Researcher: The target is an HPr family phosphocarrier protein from Lentisphaerota.

Target sequence: MVAKKVVIKNRAGIHCRPSSAIMAEVDKFPDVSFELRAESGTASMHSILELLALGLQQGDEATLQATGKNEAEAIEIIAAAFEREYDFPPQN

Starting nanobody, numbered sequentially: EVQLVESGGGLVRAGGSLRLSCAASLRSPSLRISAMGWFRQDPGKEREFVAAIVWSNGKTSYPDSVKGRFTISKDNARNAVYLQMNNLKPEDTAVYYCAVDVLRRGEKRAEDYWGQGTQVTVSS

Predicted structure:
């Protein structure tokens, strides 16, 4: 098991669209299980409703945990997905 | 297979209340509910998360836009959730969708199922 802190960068937080995008990345690692811990609780990264139930907003911190084959490489990819912008402003 | 039956939408004046219901039918003993929730969608926008309840421990979550006004609850025996919507505002007008995440025994990835949606209209 490895763990990495992430900070939510998306301006609208982790709503439906970012959640779906992140879970699509998680699906690329079938031999790795991911869990997310935040102040509001923990969620499996394999259930969109559990992830949404965390209520993560821009600037929130959470700890991503990965367990499985190649967990160290997988966690870096998923952490980057959490810190990605999904709701682009009209300019950029 | 999973089937969702939604009910309870309609037209209400601002400040009023509505209660939505959603029941899940699980067609296999190998399936269990992980979580249920409600989403809403305005035309031309992405679906907005409204409420969720985790089945194992009853933990609930709401975005700030509805917190304090909406309450999700569950009935384990009926595999149902309810959304009590109080102090409704015109901006709450949307199609409301029930959703369920189910797990099959032996699998880690939950599968999501969605209801067909029920219209909630709040007039000023």
């Amino acid at each position: 098991m490895v763990a990495k802190k992430v900070v939510i960068k998306n301006r609208a937080g982790i709503h439906c669209r970012p959640s779906s995008a992140i879970m699509a990345e998680v699906d690329k690692f079938p031999d790795v299980s991911f869990e997310l811990r935040a102040e509001s609780g923990t969620a499996s990264m394999h259930s969109i409703l559990e992830l949404l139930a965390l209520g993560l907003q821009q600037g929130d911190e959470a700890t991503l945990q990965a367990t499985g084959k190649n967990e160290a490489e997988a966690i870096e990819i998923i952490a980057a997905a959490f810190e990605r912008e999904y709701d682009f402003p009209p300019q950029n | 297979e999973v089937q969702l039956v939604e009910s309870g939408g309609g037209l209400v004046r601002a400040g009023g209340s509505l209660r939505l219901s959603c029941a899940a039918s699980l067609r296999s003993p190998s399936l269990r509910i992980s979580a249920m929730g409600w989403f809403r969608q305005d035309p031309g926008k992405e679906r907005e998360f409204v409420a969720a309840i985790v089945w194992s421990n009853g933990k609930t979550s709401y975005p700030d836009s509805v917190k304090g006004r909406f309450t999700i609850s569950k009935d384990n025996a009926r595999n149902a959730v309810y959304l009590q919507m109080n102090n409704l505002k015109p901006e709450d007008t949307a199609v409301y969708y029930c959703a369920v995440d189910v797990l099959r025994r032996g699998e880690k990835r939950a599968e999501d199922y969605w209801g067909q949606g029920t219209q909630v209209t709040v007039s000023s």

Modeller: All structures and binding effects here are computed predictions, with no experimental measurements behind them.

Researcher: After Ser34 to Ala in CDR1 and Lys59 to Ser in CDR2, does the nanobody bind more or less avidly?

Modeller: More avidly, the prediction suggests, so this becomes the baseline. Position 34 gives up a hydrogen bond to target Glu50, and position 59 only grazes the target before and after. The contacts don't explain the gain.

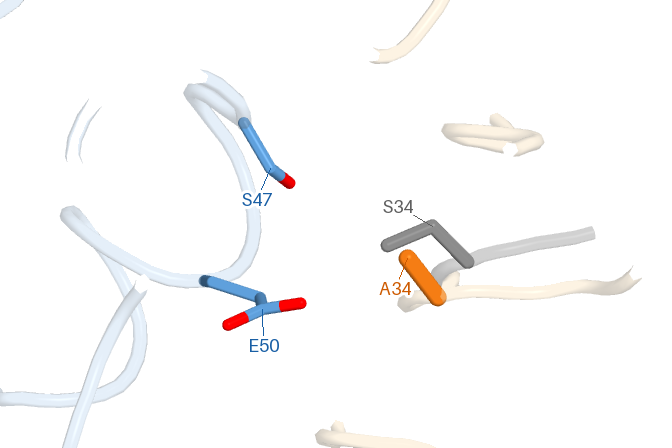
Ser34 to Ala beside target Ser47 and Glu50, with the old side chain gray, the new orange and the target blue. The close-ups each come from a single predicted structure, whose polar contacts are dashed; a bond that most other predictions lack is treated as absent in the text.

Researcher: Any binding penalty from Ser61 to Ile in CDR2 with Val100 to Phe in CDR3?

Modeller: Yes, a predicted penalty, so neither is kept. Ser61 hydrogen-bonds to target Leu52's backbone. Ile keeps the contact with target Ala53 and adds Gly55, but lacks a hydroxyl for that bond, which may be the cost. Either residue at 100 just brushes target Leu49.

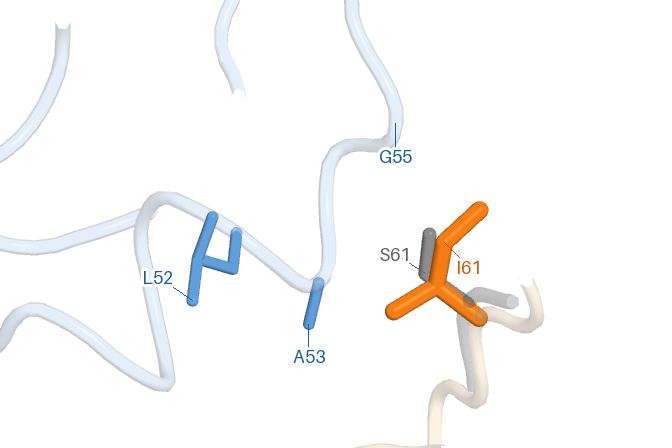
Ser61 to Ile near target Leu52, Ala53 and Gly55.

Researcher: Would Ser61 to Val, with Asp101 to Met and Lys108 to Arg in CDR3, make binding worse or better?

Modeller: Far worse, as modelled, with no reliable placement on the target. Asp101 hydrogen-bonds to target Ser47 and the backbone of Ile48 and Leu49. Those residues begin a helix, where exposed backbone NH groups typically welcome a carboxylate. Met offers none, though the other mutations may contribute.

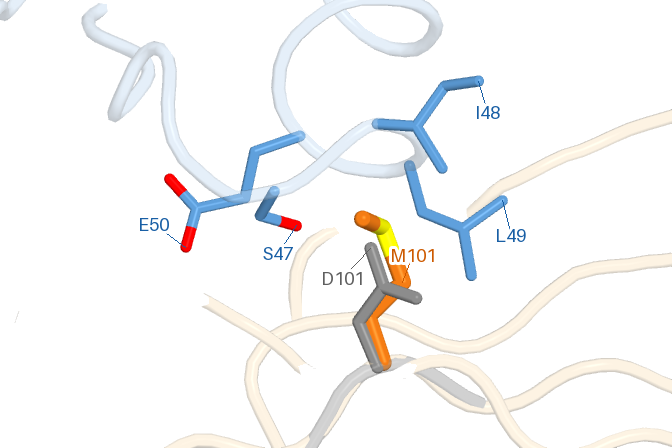
Asp101 to Met, overlaid on the earlier pose, by target residues Ser47 to Glu50.

Researcher: After Ser59 to Trp and Ser61 to Asp, is binding more or less avid?

Modeller: Much less avid, by prediction, and the docking becomes uncertain. Trp may be too bulky beside target Ser40 and Ala53, while Asp probably cannot donate Ser61's hydrogen bond to the target backbone. Either could be responsible.

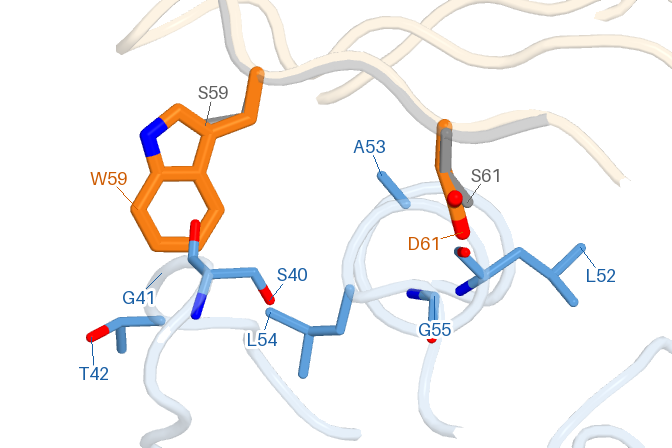
Ser61 to Asp and Ser59 to Trp, overlaid on the earlier pose, near target Ser40, Leu52 and Ala53.

Researcher: Any penalty from Asp101 to Asn, Lys108 to Tyr and Arg109 to Leu, all in CDR3?

Modeller: Yes, a large predicted one, leaving no dependable complex. Asn removes the charge at 101, Tyr replaces a lysine bonded to target Pro30's backbone, and Leu cannot form Arg109's salt bridge with target Asp27. These effects can't be separated.

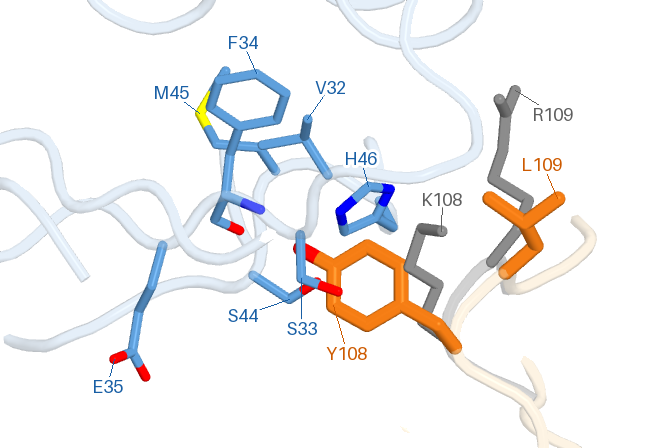
Lys108 to Tyr and Arg109 to Leu, overlaid on the earlier pose, near target Val32, Ser33 and His46.

Researcher: Would Asp101 to Glu with Ala110 to Gly be worse or better?

Modeller: Far worse in the prediction, with no settled binding mode. Glu keeps the charge but may overshoot Asp's partners. The nanobody's Ala110 pairs backbone to backbone with target His46 and rests against Ser47, and Gly could loosen that stretch of CDR3.

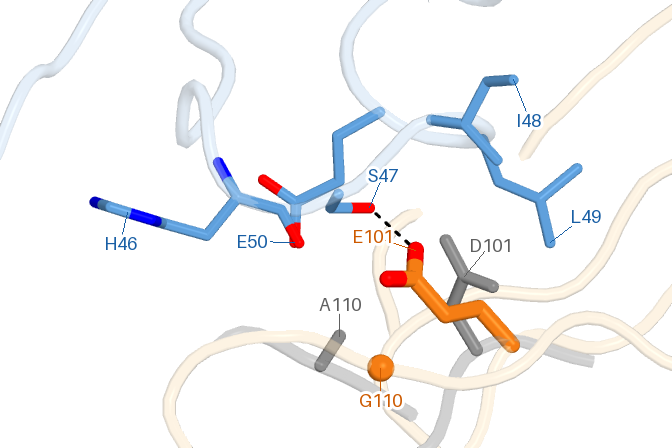
Asp101 to Glu and Ala110 to Gly beside target residues His46 to Glu50.

Researcher: And after Asp101 to Glu with Asp112 to Asn, more or less avid?

Modeller: Much less, the model suggests, again without a trustworthy pose. Asp112, in CDR3, only skims target Ile48, so I suspect the extra length at 101. Charge alone seems insufficient there.

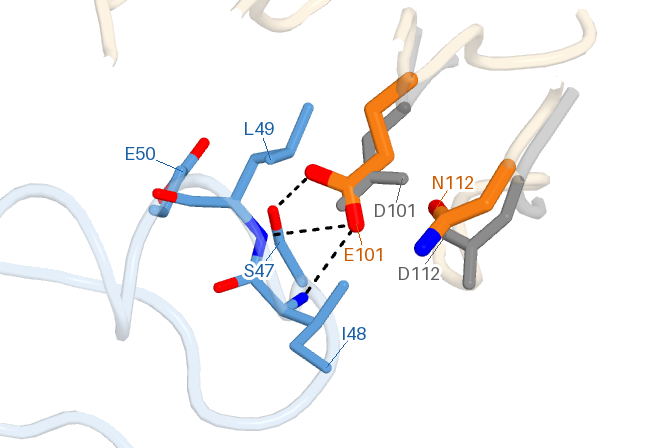
Asp101 to Glu and Asp112 to Asn near target residues Ser47 to Glu50.

Researcher: Any penalty from Val54 to Asn in CDR2, with Asp101 to Asn and Lys108 to Ile?

Modeller: Yes, a heavy computed penalty, and the placement is unresolved. Val54 has little contact to lose. Asn101 matches Asp's size but swaps an acceptor oxygen for a donor, probably a poor fit for the target's NH groups. Ile108 also removes the lysine lying against target Ser33 and His46.

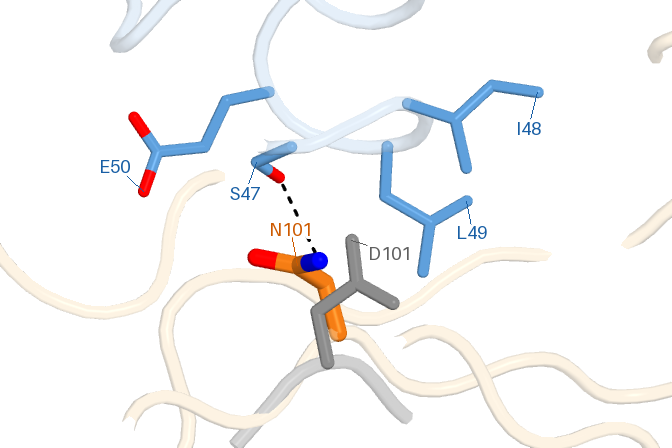
Asp101 to Asn beside target residues Ser47 to Glu50.

Researcher: Would Ala34 to Gly, Ser59 to Ala and Asp112 to Ser make it worse or better?

Modeller: Neither, as predicted, so the baseline stays. All three touch the target only lightly before and after, although the nanobody's Ala35 gains contact with target Glu50. These peripheral positions seem to tolerate small residues.

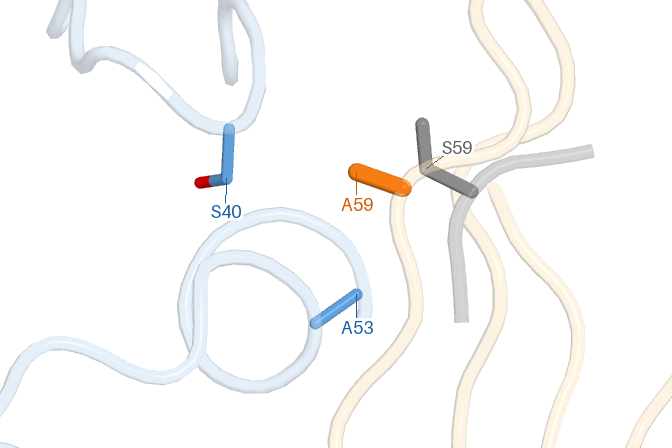
Ser59 to Ala near target Ser40 and Ala53.

Researcher: After Val54 to Asn with Glu107 to Ser in CDR3, is it more or less avid?

Modeller: More avid, according to the prediction, and both enter the baseline. Val54 merely grazed target Glu50 and Ala53, whereas Asn hydrogen-bonds to target Thr42's backbone, as the nanobody's Asn57 now does too. Ala34 and Ala35 settle against target Glu50, while framework Phe39 loses contact with target Cys16 and Leu52. The new bonds plausibly help, but position 107 could matter despite having no steady contact.

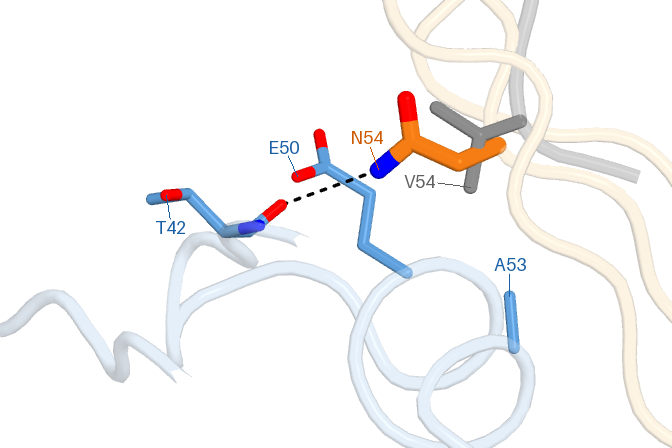
Val54 to Asn with target Thr42, Glu50 and Ala53.

Researcher: Any penalty from Ala52 to Gly in CDR2, with Ala99 to Leu and Asp101 to Arg in CDR3?

Modeller: Yes, a severe one is predicted, with no credible docking. Gly removes the methyl lying against target Leu52 and Ala53, and Leu adds bulk near target Leu49. Arg puts a long, positive side chain where the target's helix probably prefers a short, negative one.

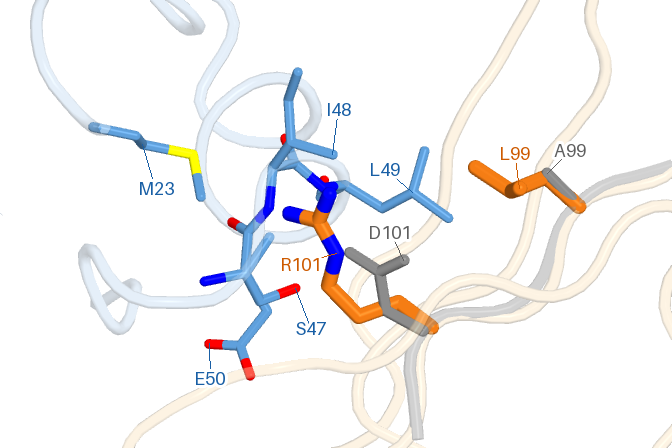
Asp101 to Arg and Ala99 to Leu, overlaid on the earlier pose, near target Met23 and residues Ser47 to Glu50.

Researcher: Would Ala52 to Gln, Thr60 to Ile and Asp101 to Tyr be worse or better?

Modeller: Far worse, computationally, and no pose is convincing. Thr60, in CDR2, hardly meets target Ala53, but Gln may crowd Ala52's snug spot, and a tyrosine ring is unlikely to reproduce Asp101's hydrogen bonds.

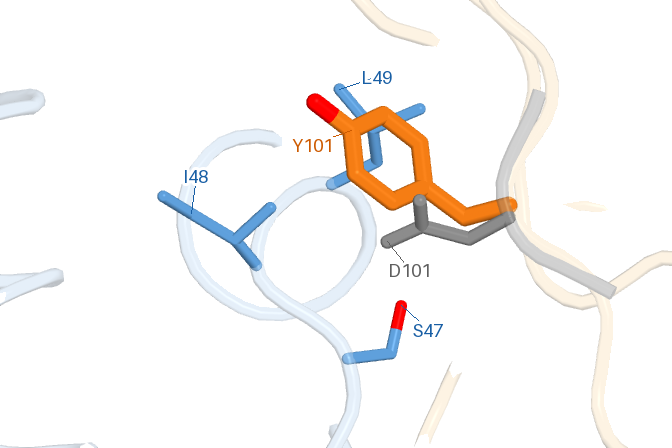
Asp101 to Tyr, overlaid on the earlier pose, by target Ser47, Ile48 and Leu49.

Researcher: After Ala35 to Phe and Gly37 to Val in CDR1, more or less avid?

Modeller: Much less, it is predicted, with no clear fit. Ala35 sits against target Leu49 and Glu50, and Gly37 lies just beside that leucine. Enlarging them probably takes up room it needs.

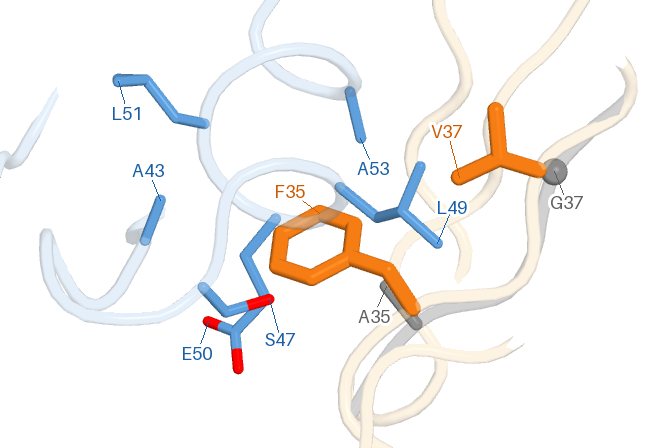
Ala35 to Phe and Gly37 to Val, overlaid on the earlier pose, around target Leu49 and Glu50.

Researcher: Any penalty from Ala35 to Lys with Val100 to Ala?

Modeller: Yes, a large modelled penalty, and the pose is undetermined. Lys might seem a partner for target Glu50, but its length probably doesn't fit where a methyl sat. Val100 makes little contact, though it could support the loop.

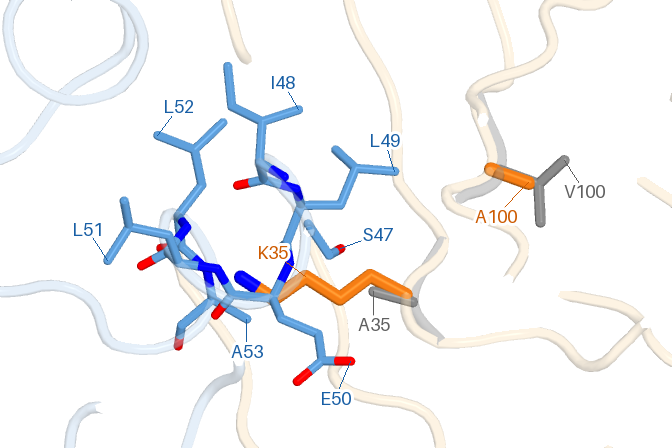
Ala35 to Lys and Val100 to Ala, overlaid on the earlier pose, near target residues Ser47 to Ala53.

Researcher: Would Ala35 to Leu with Ser59 to Thr be worse or better?

Modeller: Far worse in the model, without a reliable complex. Ser59 hydrogen-bonds to target Ser40's backbone in this baseline, and Thr retains a hydroxyl, so Leu is my likelier suspect. Aromatic, charged and aliphatic replacements for Ala35 all accompany losses, suggesting size is the problem.

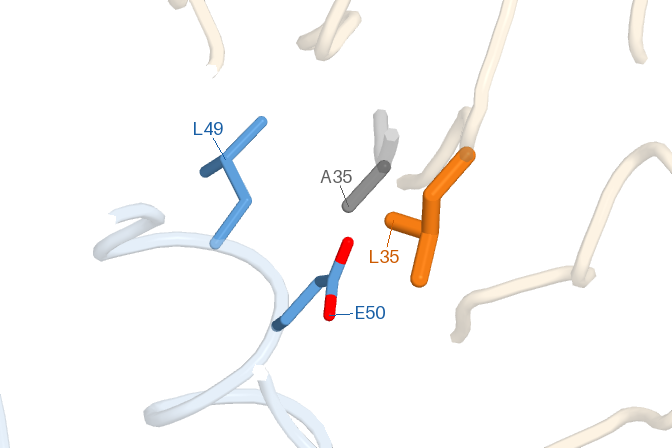
Ala35 to Leu beside target Leu49 and Glu50.

Researcher: After Leu103 to Pro, Lys108 to Ser and Asp112 to His, all in CDR3, more or less avid?

Modeller: Much more avid, the prediction says, and all three are kept. Asp112 only skimmed target Ile48, whereas His rests against Leu49. Ser108 gives up the lysine's bonds to the backbone of target Pro30 and Val32, but neighbouring Ser107 now hydrogen-bonds to target Pro30 and His46. Arg109 trades contact with target His46 for Met23. Position 103 has no steady contact either way, though Pro may stiffen the loop. No mutation can be credited alone.

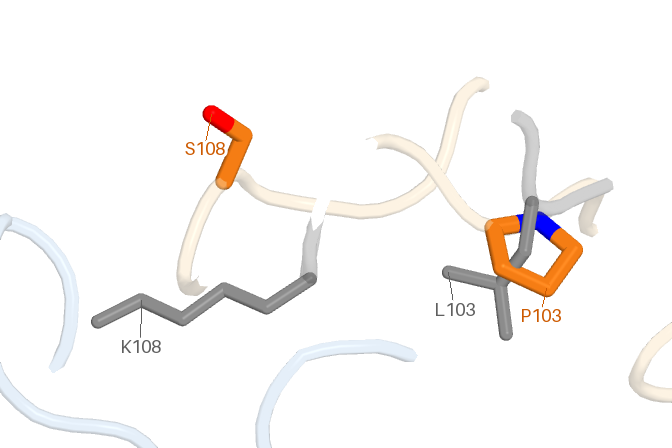
Lys108 to Ser and Leu103 to Pro, with the old binder overlaid on the new pose and no target residue close enough to draw.

Researcher: Which design is best overall?

Modeller: That last one, predicted to bind far better than the start, with a confidently modelled interface. It carries Ala34, Asn54, Ser59, Pro103, Ser107, Ser108 and His112.

Final sequence: EVQLVESGGGLVRAGGSLRLSCAASLRSPSLRIAAMGWFRQDPGKEREFVAAINWSNGSTSYPDSVKGRFTISKDNARNAVYLQMNNLKPEDTAVYYCAVDVPRRGSSRAEHYWGQGTQVTVSS

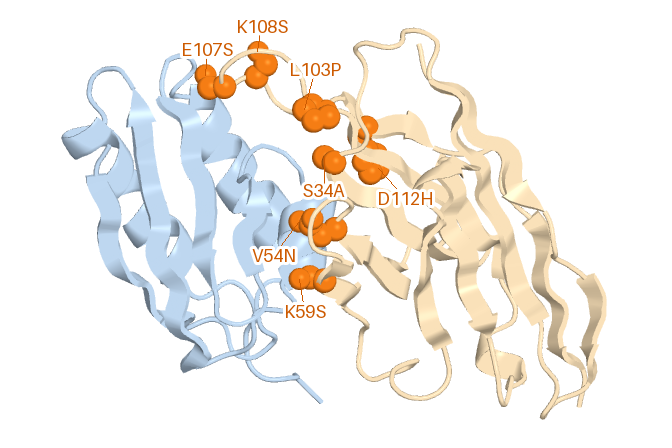
The final complex, with the target pale blue, the binder pale orange and side chains that differ from the start as orange spheres.

Researcher: What does this target want from a binder?

Modeller: The predictions favor a short carboxylate, Asp101, facing target Ser47, Ile48 and Leu49. Every variant replacing it fares far worse, although each carries other mutations. They also favor small residues at binder positions 35 and 52 against the target's Leu49 to Ala53 stretch, with framework Phe39 and Phe49 supplying hydrophobic contact and His112 meeting target Leu49.

Around that centre, they favor compact polar residues that reach the target's backbone: Asn54 to Thr42, Ser59 to Ser40, Ser61 to Leu52 and Ser107 to Pro30. Binder Arg109 pairs with target Asp27, and Ala110 bonds through its backbone to target His46. On these predictions, avoid enlarging Ala35, removing Ser61's hydroxyl, or changing the length or charge of Asp101.